Designing a minibinder against the L-fucose operon activator

The binder covers a patch of the Escherichia coli L-fucose operon activator where a helix lies beside an exposed beta strand. The helix offers both nonpolar and acidic side chains, while the strand offers backbone groups for hydrogen bonding.

Target sequence: MGALNISTVKNQDSGDPFHIRLKSHYAHKADIAREALAWIEEGMVIALDASSTCWYLARQLPDINIQVFTNSHPICHELGKRERIQLISSGGTLERKYGCYVNPSLISQLKSLEIDLFIFSCEGIDSSGALWDSNAINADYKSMLLKRAAQSLLLIDKSKFNRSGEARIGHLDEVTHIISDERQVATSLVTA

Starting binder, 64 residues: MRREDRRALIRELIRLRASLPPSNPIIIISTLSGEVELFVDGELREYTIEEAIEALREARRRAQ

Here is the predicted structure of the unmutated complex.
């Protein structure tokens, strides 16, 4: 039955595993992540999603006095090497395909945090400004964080414009800042 | 523009944006062009970083 996912039966969870996403458009993701460093200063509490773009950000983070909340297993591994960064893992059950943890207590965890900035990526932004993910697990996490963080920063490479996905995260109106490798991002976002 | 000068200007934009209402404007930065786009109420306006800083300062003054 394993062959059914690649031939005739559509998989409701159409997302690529984390290790595949990591290799896709990686130079662009690294550049976008490097630009995002300007948003991060000593004393901040930031949240990161489990995107490969945020992994490239985590790899580039200096070891400074910040708190980082994340549901990402690979980001927890990367930041565990730092001494000054206070890593706060969501914990819970590891969803191996996406490299993220699922914790039923997530809402309670977020109520105890004053998150200054949520940094995330998505699988698509459609022409109406809706933000999409390939699966509900990641979409639900991002939707919750967008509602609780003081500001949000969307990291998006040009391959994601004019695309939808399996699960809706929210809308572009919930986003404070965008970094992209697209020359004229608003042109790509607007429906005439 | 030097990378450190650019980063300082971006940080000023971020501080100014934090003093404004959450919904407006959206600050967009392109790694290719180095310019800033402010996306306000479905309209795009392109700025240099310095112009964007001044635009946000004016917006803050009007909100007072």
């Amino acid at each position: 039955m394993g062959a059914l996912n690649i031939s005739t039966v559509k998989n409701q969870d159409s997302g690529d595993p984390f290790h595949i996403r990591l290799k896709s458009h990686y130079a662009h993701k690294a550049d976008i992540a490097r630009e995002a460093l300007a948003w991060i200063e000593e004393g901040m509490v930031i949240a990161l999603d489990a995107s490969s773009t945020c992994w490239y950000l985590a790899r580039q983070l200096p070891d400074i006095n910040i708190q980082v909340f994340t549901n990402s297993h690979p980001i927890c591994h990367e930041l565990g090497k730092r001494e000054r960064i206070q890593l706060i893992s969501s914990g819970g059950t590891l969803e191996r395909k996406y490299g993220c943890y699922v914790n039923p207590s997530l809402i309670s965890q977020l109520k105890s945090l004053e998150i200054d900035l949520f940094i995330f990526s998505c699988e698509g932004i459609d022409s109406s400004g809706a933000l999409w993910d390939s699966n509900a697990i990641n979409a639900d996490y991002k939707s919750m964080l967008l509602k609780r963080a003081a500001q949000s920063l969307l990291l998006i490479d040009k391959s994601k414009f004019n695309r939808s996905g399996e699960a809706r995260i929210g809308h572009l109106d919930e986003v404070t800042h965008i970094i992209s490798d697209e020359r004229q991002v608003a042109t790509s976002l607007v429906t005439a | 523009m030097r990378r450190e000068d650019r980063r300082a200007l971006i940080r000023e934009l971020i501080r100014l944006r934090a003093s404004l209402p959450p919904s407006n404007p959206i600050i967009i930065i392109s790694t290719l062009s180095g310019e800033v786009e402010l996306f306000v109420d479905g309209e795009l306006r392109e700025y240099t970083i310095e112009e964007a800083i001044e635009a946000l300062r004016e917006a803050r003054r009007r909100a007072q």

At the start, the binder's first helix rests against target Glu35, Ala38, Trp39 and Glu41, and its first strand pairs with the target backbone from Thr176 to Ser180. All structures and outcomes here are computed, and no binding has been measured. Each step makes one or more swaps in the working design, the best binder so far.

Problem 1. Binder Thr31, in the first strand, touches target Ile32 and hydrogen bonds to the backbone of target Ser180. What does T31N do?

Solution. Predicted affinity stays about level, and the swap is not kept. Asn31 only grazes target Ser180, Glu182 and Arg183, and the strand pairing rearranges, with binder Ile28 replacing Ile27 opposite target Thr176. Gains and losses may cancel.

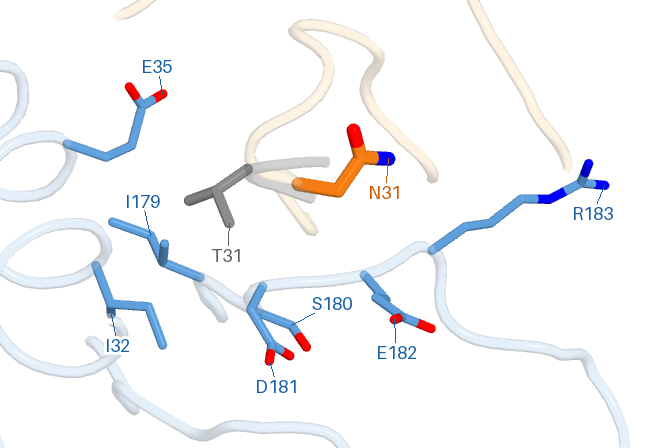
T31N near target Ile32, Ser180, Glu182 and Arg183, with the old side chain gray, the new one orange and target residues blue. Here and below, any dashes link polar atoms that lie close in one sampled model; the description keeps to bonds found in a majority of the models.

Problem 2. Binder Pro25 sits in a loop, just brushing target Thr176. How does P25W fare?

Solution. The swap is predicted to be harmful and is dropped. Tryptophan makes no more of Thr176 than proline does, and binder Leu32 loses target Asp181. Proline's rigidity may help shape this loop.

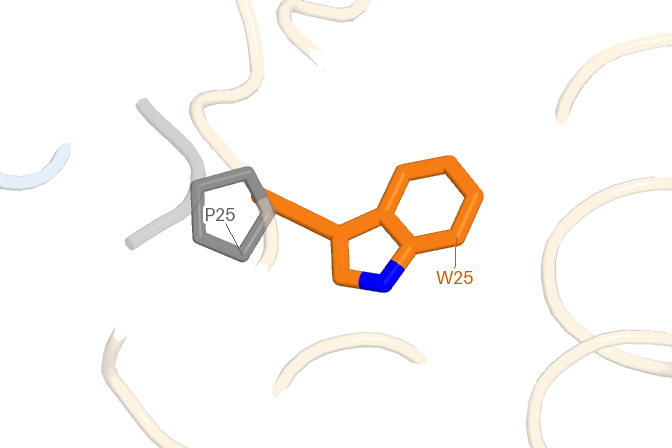
P25W, with no target residue close enough to draw.

Problem 3. Binder Ala18, in the first helix, lightly touches target Gln151. What follows from A18L?

Solution. Predicted affinity falls sharply, so alanine stays. The binder can no longer be placed reliably on the target, perhaps because leucine needs more room than this spot allows.

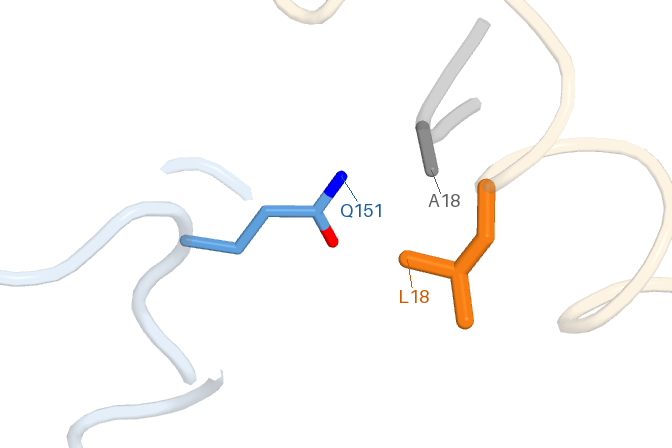
A18L beside target Gln151.

Problem 4. In the same helix, binder Arg6 forms a salt bridge with target Glu35, while Ala18 lies by target Gln151. What about R6P/A18V?

Solution. Predicted affinity falls, and both swaps are discarded. The binder shifts, Val18 settles against target Gln151, and Pro6 makes no lasting contact. Proline removes the salt bridge and may strain the helix, but its effect cannot be separated from valine's.

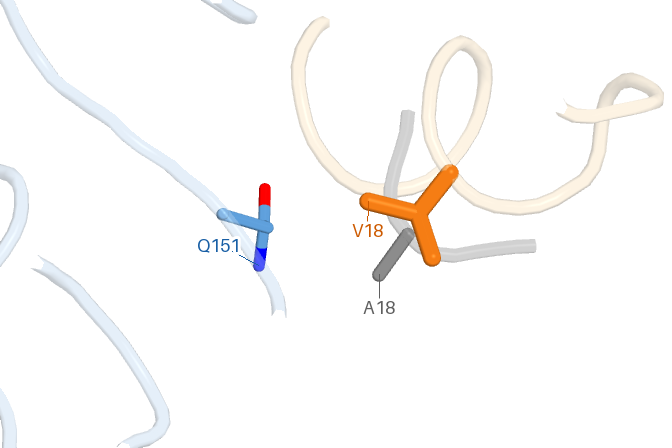
A18V beside target Gln151.

Problem 5. Binder Ile28, in the first strand, lies against target Ile178 and Val185, and the binder's loop residue Leu32 meets target Asp181. What does I28V/L32N do?

Solution. The pair is predicted to be harmless, but brings no clear gain and is not kept. Val28 holds the same nonpolar partners, which probably makes it an adequate substitute. Asn32 adds a hydrogen bond to the backbone of target Asp181, while binder Arg11 loses its packing against target Glu41.

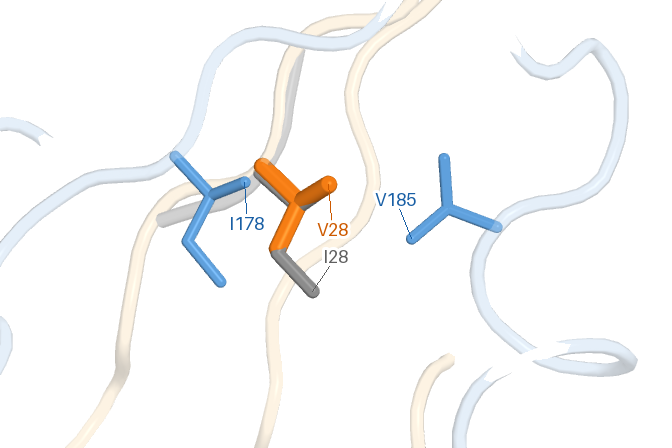
I28V with target Ile178 and Val185.

Problem 6. Binder Ile28 again starts against target Ile178 and Val185. How does I28E fare?

Solution. This swap is predicted to be very harmful and is rejected. No dependable binding arrangement emerges. Burying a negative charge among nonpolar side chains likely strips it of water without compensation.

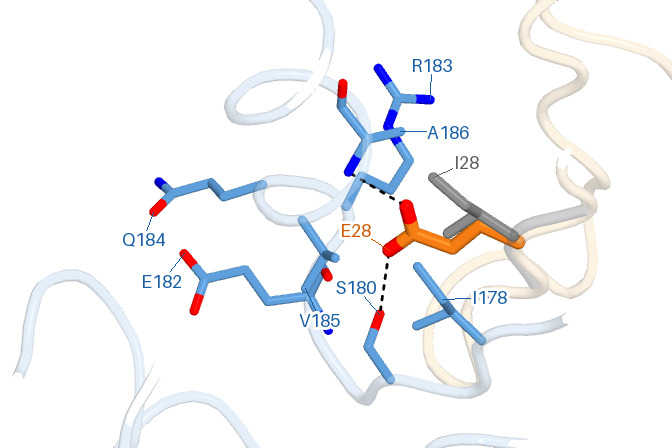
I28E among target residues including Ile178, Ser180 and Val185.

Problem 7. Binder Arg6 pairs with target Glu35, and Arg17, further along the binder helix, leans on target Thr176 and His177. What happens with R6N/R17I?

Solution. Predicted affinity falls steeply, and both arginines stay. The modelled complex is too uncertain to read. Losing two positive charges near a partly acidic surface may matter, but neither swap can be singled out.

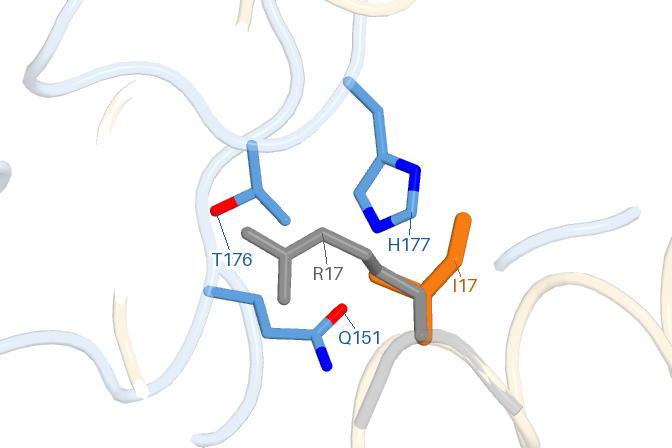
R17I laid onto the earlier design's pose, near target Gln151, Thr176 and His177.

Problem 8. Binder Arg11 hydrogen bonds to the target backbone at Ala38 and Ile40 and forms a salt bridge with target Glu41. A helical turn away, binder Ile14 rests on target Trp39. What does R11Y/I14V do?

Solution. There is a large fall in predicted affinity, and the pair is dropped. The binder finds no convincing position. Tyrosine cannot reproduce arginine's polar network, and valine may reach Trp39 less well; either could contribute.

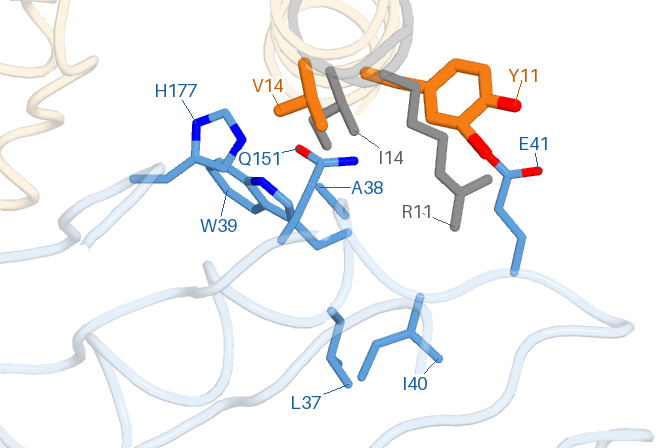
R11Y/I14V near target Ala38, Trp39, Ile40 and Glu41.

Problem 9. Binder Ser33, in the loop after the first strand, grazes target Arg183. What follows from S33W?

Solution. Predicted affinity falls, so serine stays. Trp33 lies against target Asp181, Glu182 and Arg183, and the strand rearranges much as in step 1. The added contacts do not explain the loss.

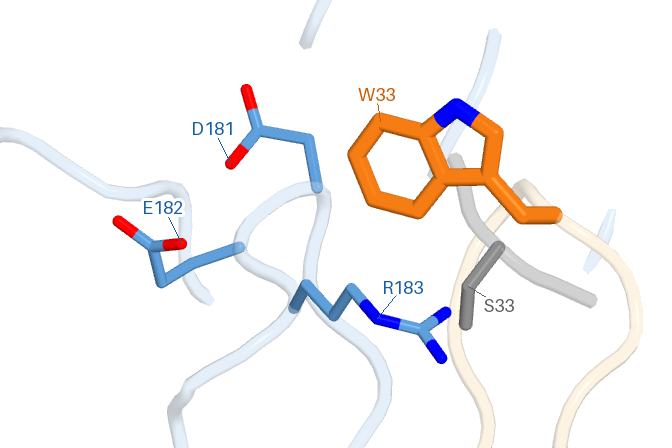
S33W with target Asp181, Glu182 and Arg183.

Problem 10. Binder Arg11 ties together target Ala38, Ile40 and Glu41. How does R11Y fare alone?

Solution. It is predicted to be very harmful and is not kept. Again the binder has no trustworthy placement, probably for want of arginine's charge and hydrogen bonds. This swap could account for step 8 by itself, leaving the effect of I14V unknown.

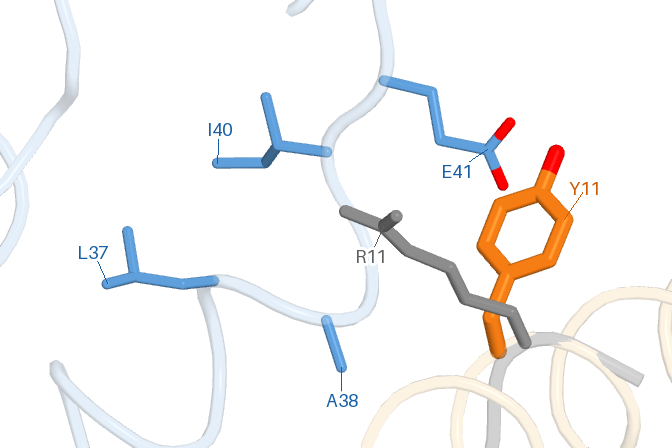
R11Y laid onto the earlier design's pose, near target Leu37, Ala38, Ile40 and Glu41.

Problem 11. Binder Arg17 lies along target Thr176 and His177. What does R17Y do?

Solution. Predicted affinity falls sharply, and the swap is discarded. No reliable contacts can be read. Together with step 7, this suggests that the position suits a flexible, charged side chain better than a stiff, bulky one.

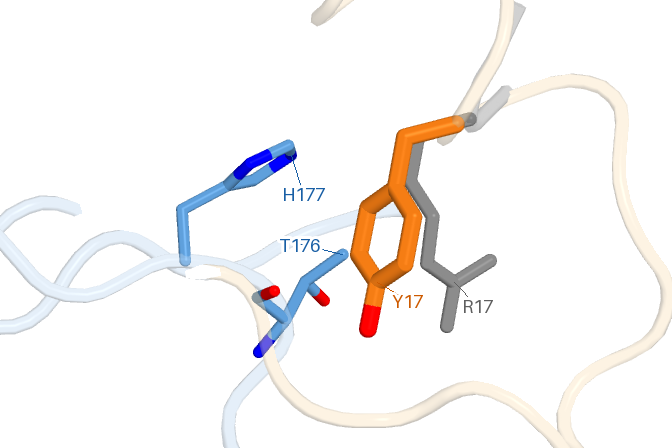
R17Y laid onto the earlier design's pose, near target Thr176 and His177.

Problem 12. Binder Arg15, also in the first helix, makes only slight contact with target Glu41. What about R15F?

Solution. The swap is predicted to be strongly harmful, so arginine remains. The binder's placement becomes uncertain. So faint a contact hardly explains this, though charge attraction to Glu41 could act without close packing.

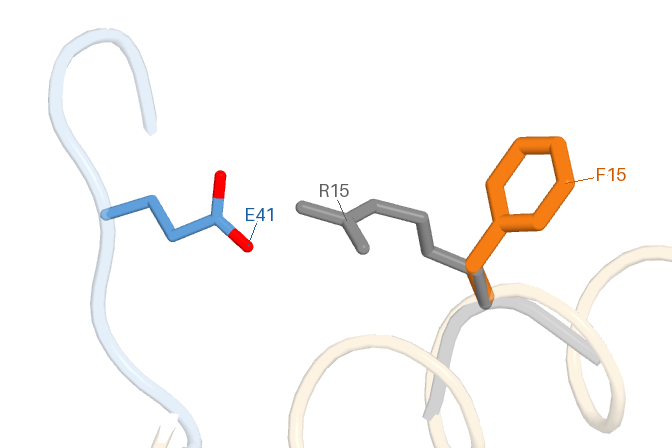
R15F beside target Glu41.

Problem 13. The working design is still the starting binder, whose Thr31 touches target Ile32 and bonds to target Ser180. What does T31Y do?

Solution. Predicted affinity rises greatly, and T31Y enters the working design. The binder shifts, laying Tyr31 against target Ser180, Glu182 and Arg183. Binder Ile27 now meets target Ile178, and binder Ile28 pairs with target Thr176. Similar strand changes bring no gain in steps 1 and 9, so the likely advantage is the broad ring, which covers a surface that asparagine only skims.

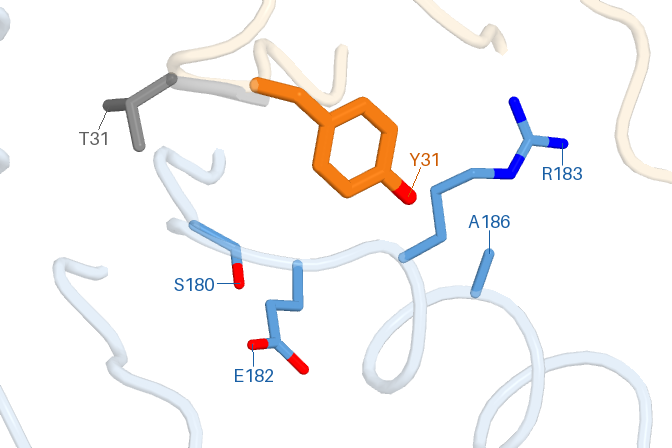
T31Y with the old binder laid onto the new pose, near target Ser180, Glu182, Arg183 and Ala186.

Problem 14. Binder Asn24, in the loop before the first strand, has no consistent target contact. How does N24P fare?

Solution. It is predicted to be helpful and is carried forward. Pro24 has no steady partner either, but binder Pro25 gains target Asp173 and binder Glu46 gains target Arg183. Proline may stiffen the loop in a shape suited to binding.

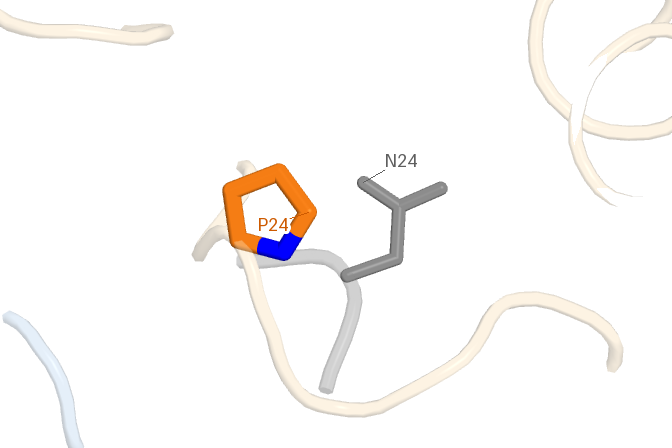
N24P, with no target residue near enough to show.

Problem 15. With T31Y/N24P in place, binder Ala18 still just reaches target Gln151. What follows from A18M?

Solution. Predicted affinity falls a long way, and the swap is dropped. Met18 only brushes Gln151, and binder Arg17 loses target Thr176. These small changes explain little, but every design with a larger residue here fares worse, suggesting a preference for a small one.

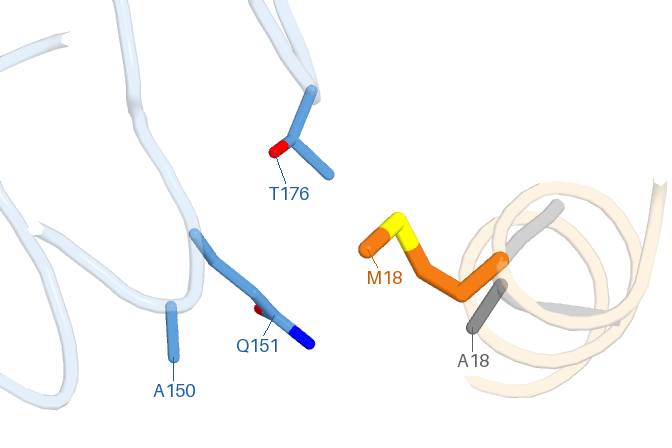
A18M with the old binder laid onto the new pose, near target Ala150, Gln151 and Thr176.

Problem 16. Binder Ile10, in the first helix, touches target Ala38 and Trp39, and binder Ile27, in the first strand, touches target Leu172 and Ile178. What does I10L/I27K do?

Solution. Predicted affinity rises, and both swaps are kept. Leu10 holds the old partners and adds target Glu35. Lys27 lies along target Ile178 and Leu189 and hydrogen bonds to the target backbone at Leu172 and Val175, which plausibly suits its nonpolar stem and charged tip. The binder helix also gains target Arg34 and Leu37, while contacts with target Asp173 and Thr176 are lost. Neither swap can be credited alone.

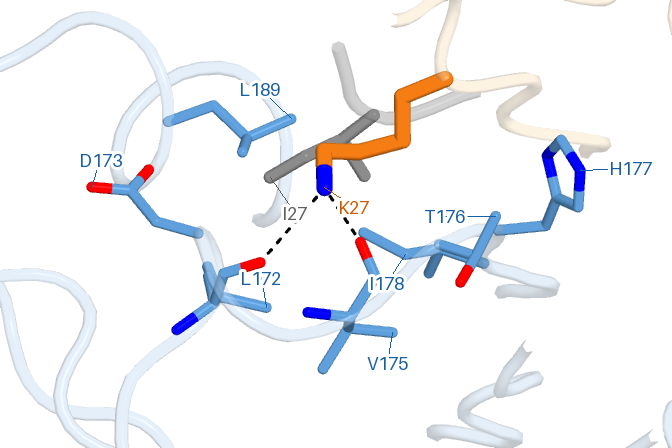
I27K among target residues including Leu172, Val175, Ile178 and Leu189.

The best design overall carries I10L/N24P/I27K/T31Y. Its interface is modelled with confidence, and its predicted affinity is far above that of the starting binder.

Final sequence: MRREDRRALLRELIRLRASLPPSPPIKIISYLSGEVELFVDGELREYTIEEAIEALREARRRAQ

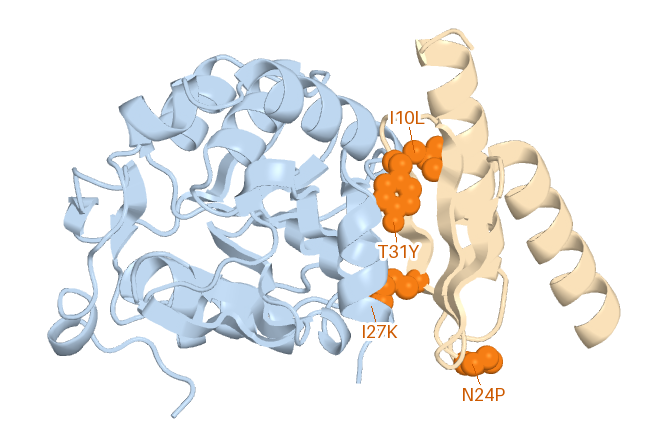
The whole final complex, with the target pale blue, the binder pale orange and side chains that differ from the start as orange spheres.

The predictions favor a binder whose strand pairs with the target backbone at Ile178 and Ser180. They favor tyrosine at binder position 31, covering target Ser180, Glu182 and Arg183, nonpolar side chains at 28 and 29, and proline at 24 in the preceding loop. Lysine at binder position 27, reaching the target backbone, is favored together with leucine at 10, which joins binder Ile14 against target Ala38 and Trp39.

Along the binder helix, the predictions favor keeping arginine at 11, 15 and 17. In the final model, Arg11 bonds to the target backbone at Leu37, Ala38 and Ile40, while binder Arg15 and Arg6 form salt bridges with target Glu41 and Glu35, respectively. They weigh against aromatic replacements at binder positions 11, 15 and 17, side chains larger than alanine at 18, a negative charge at 28, and tryptophan at 25 or 33.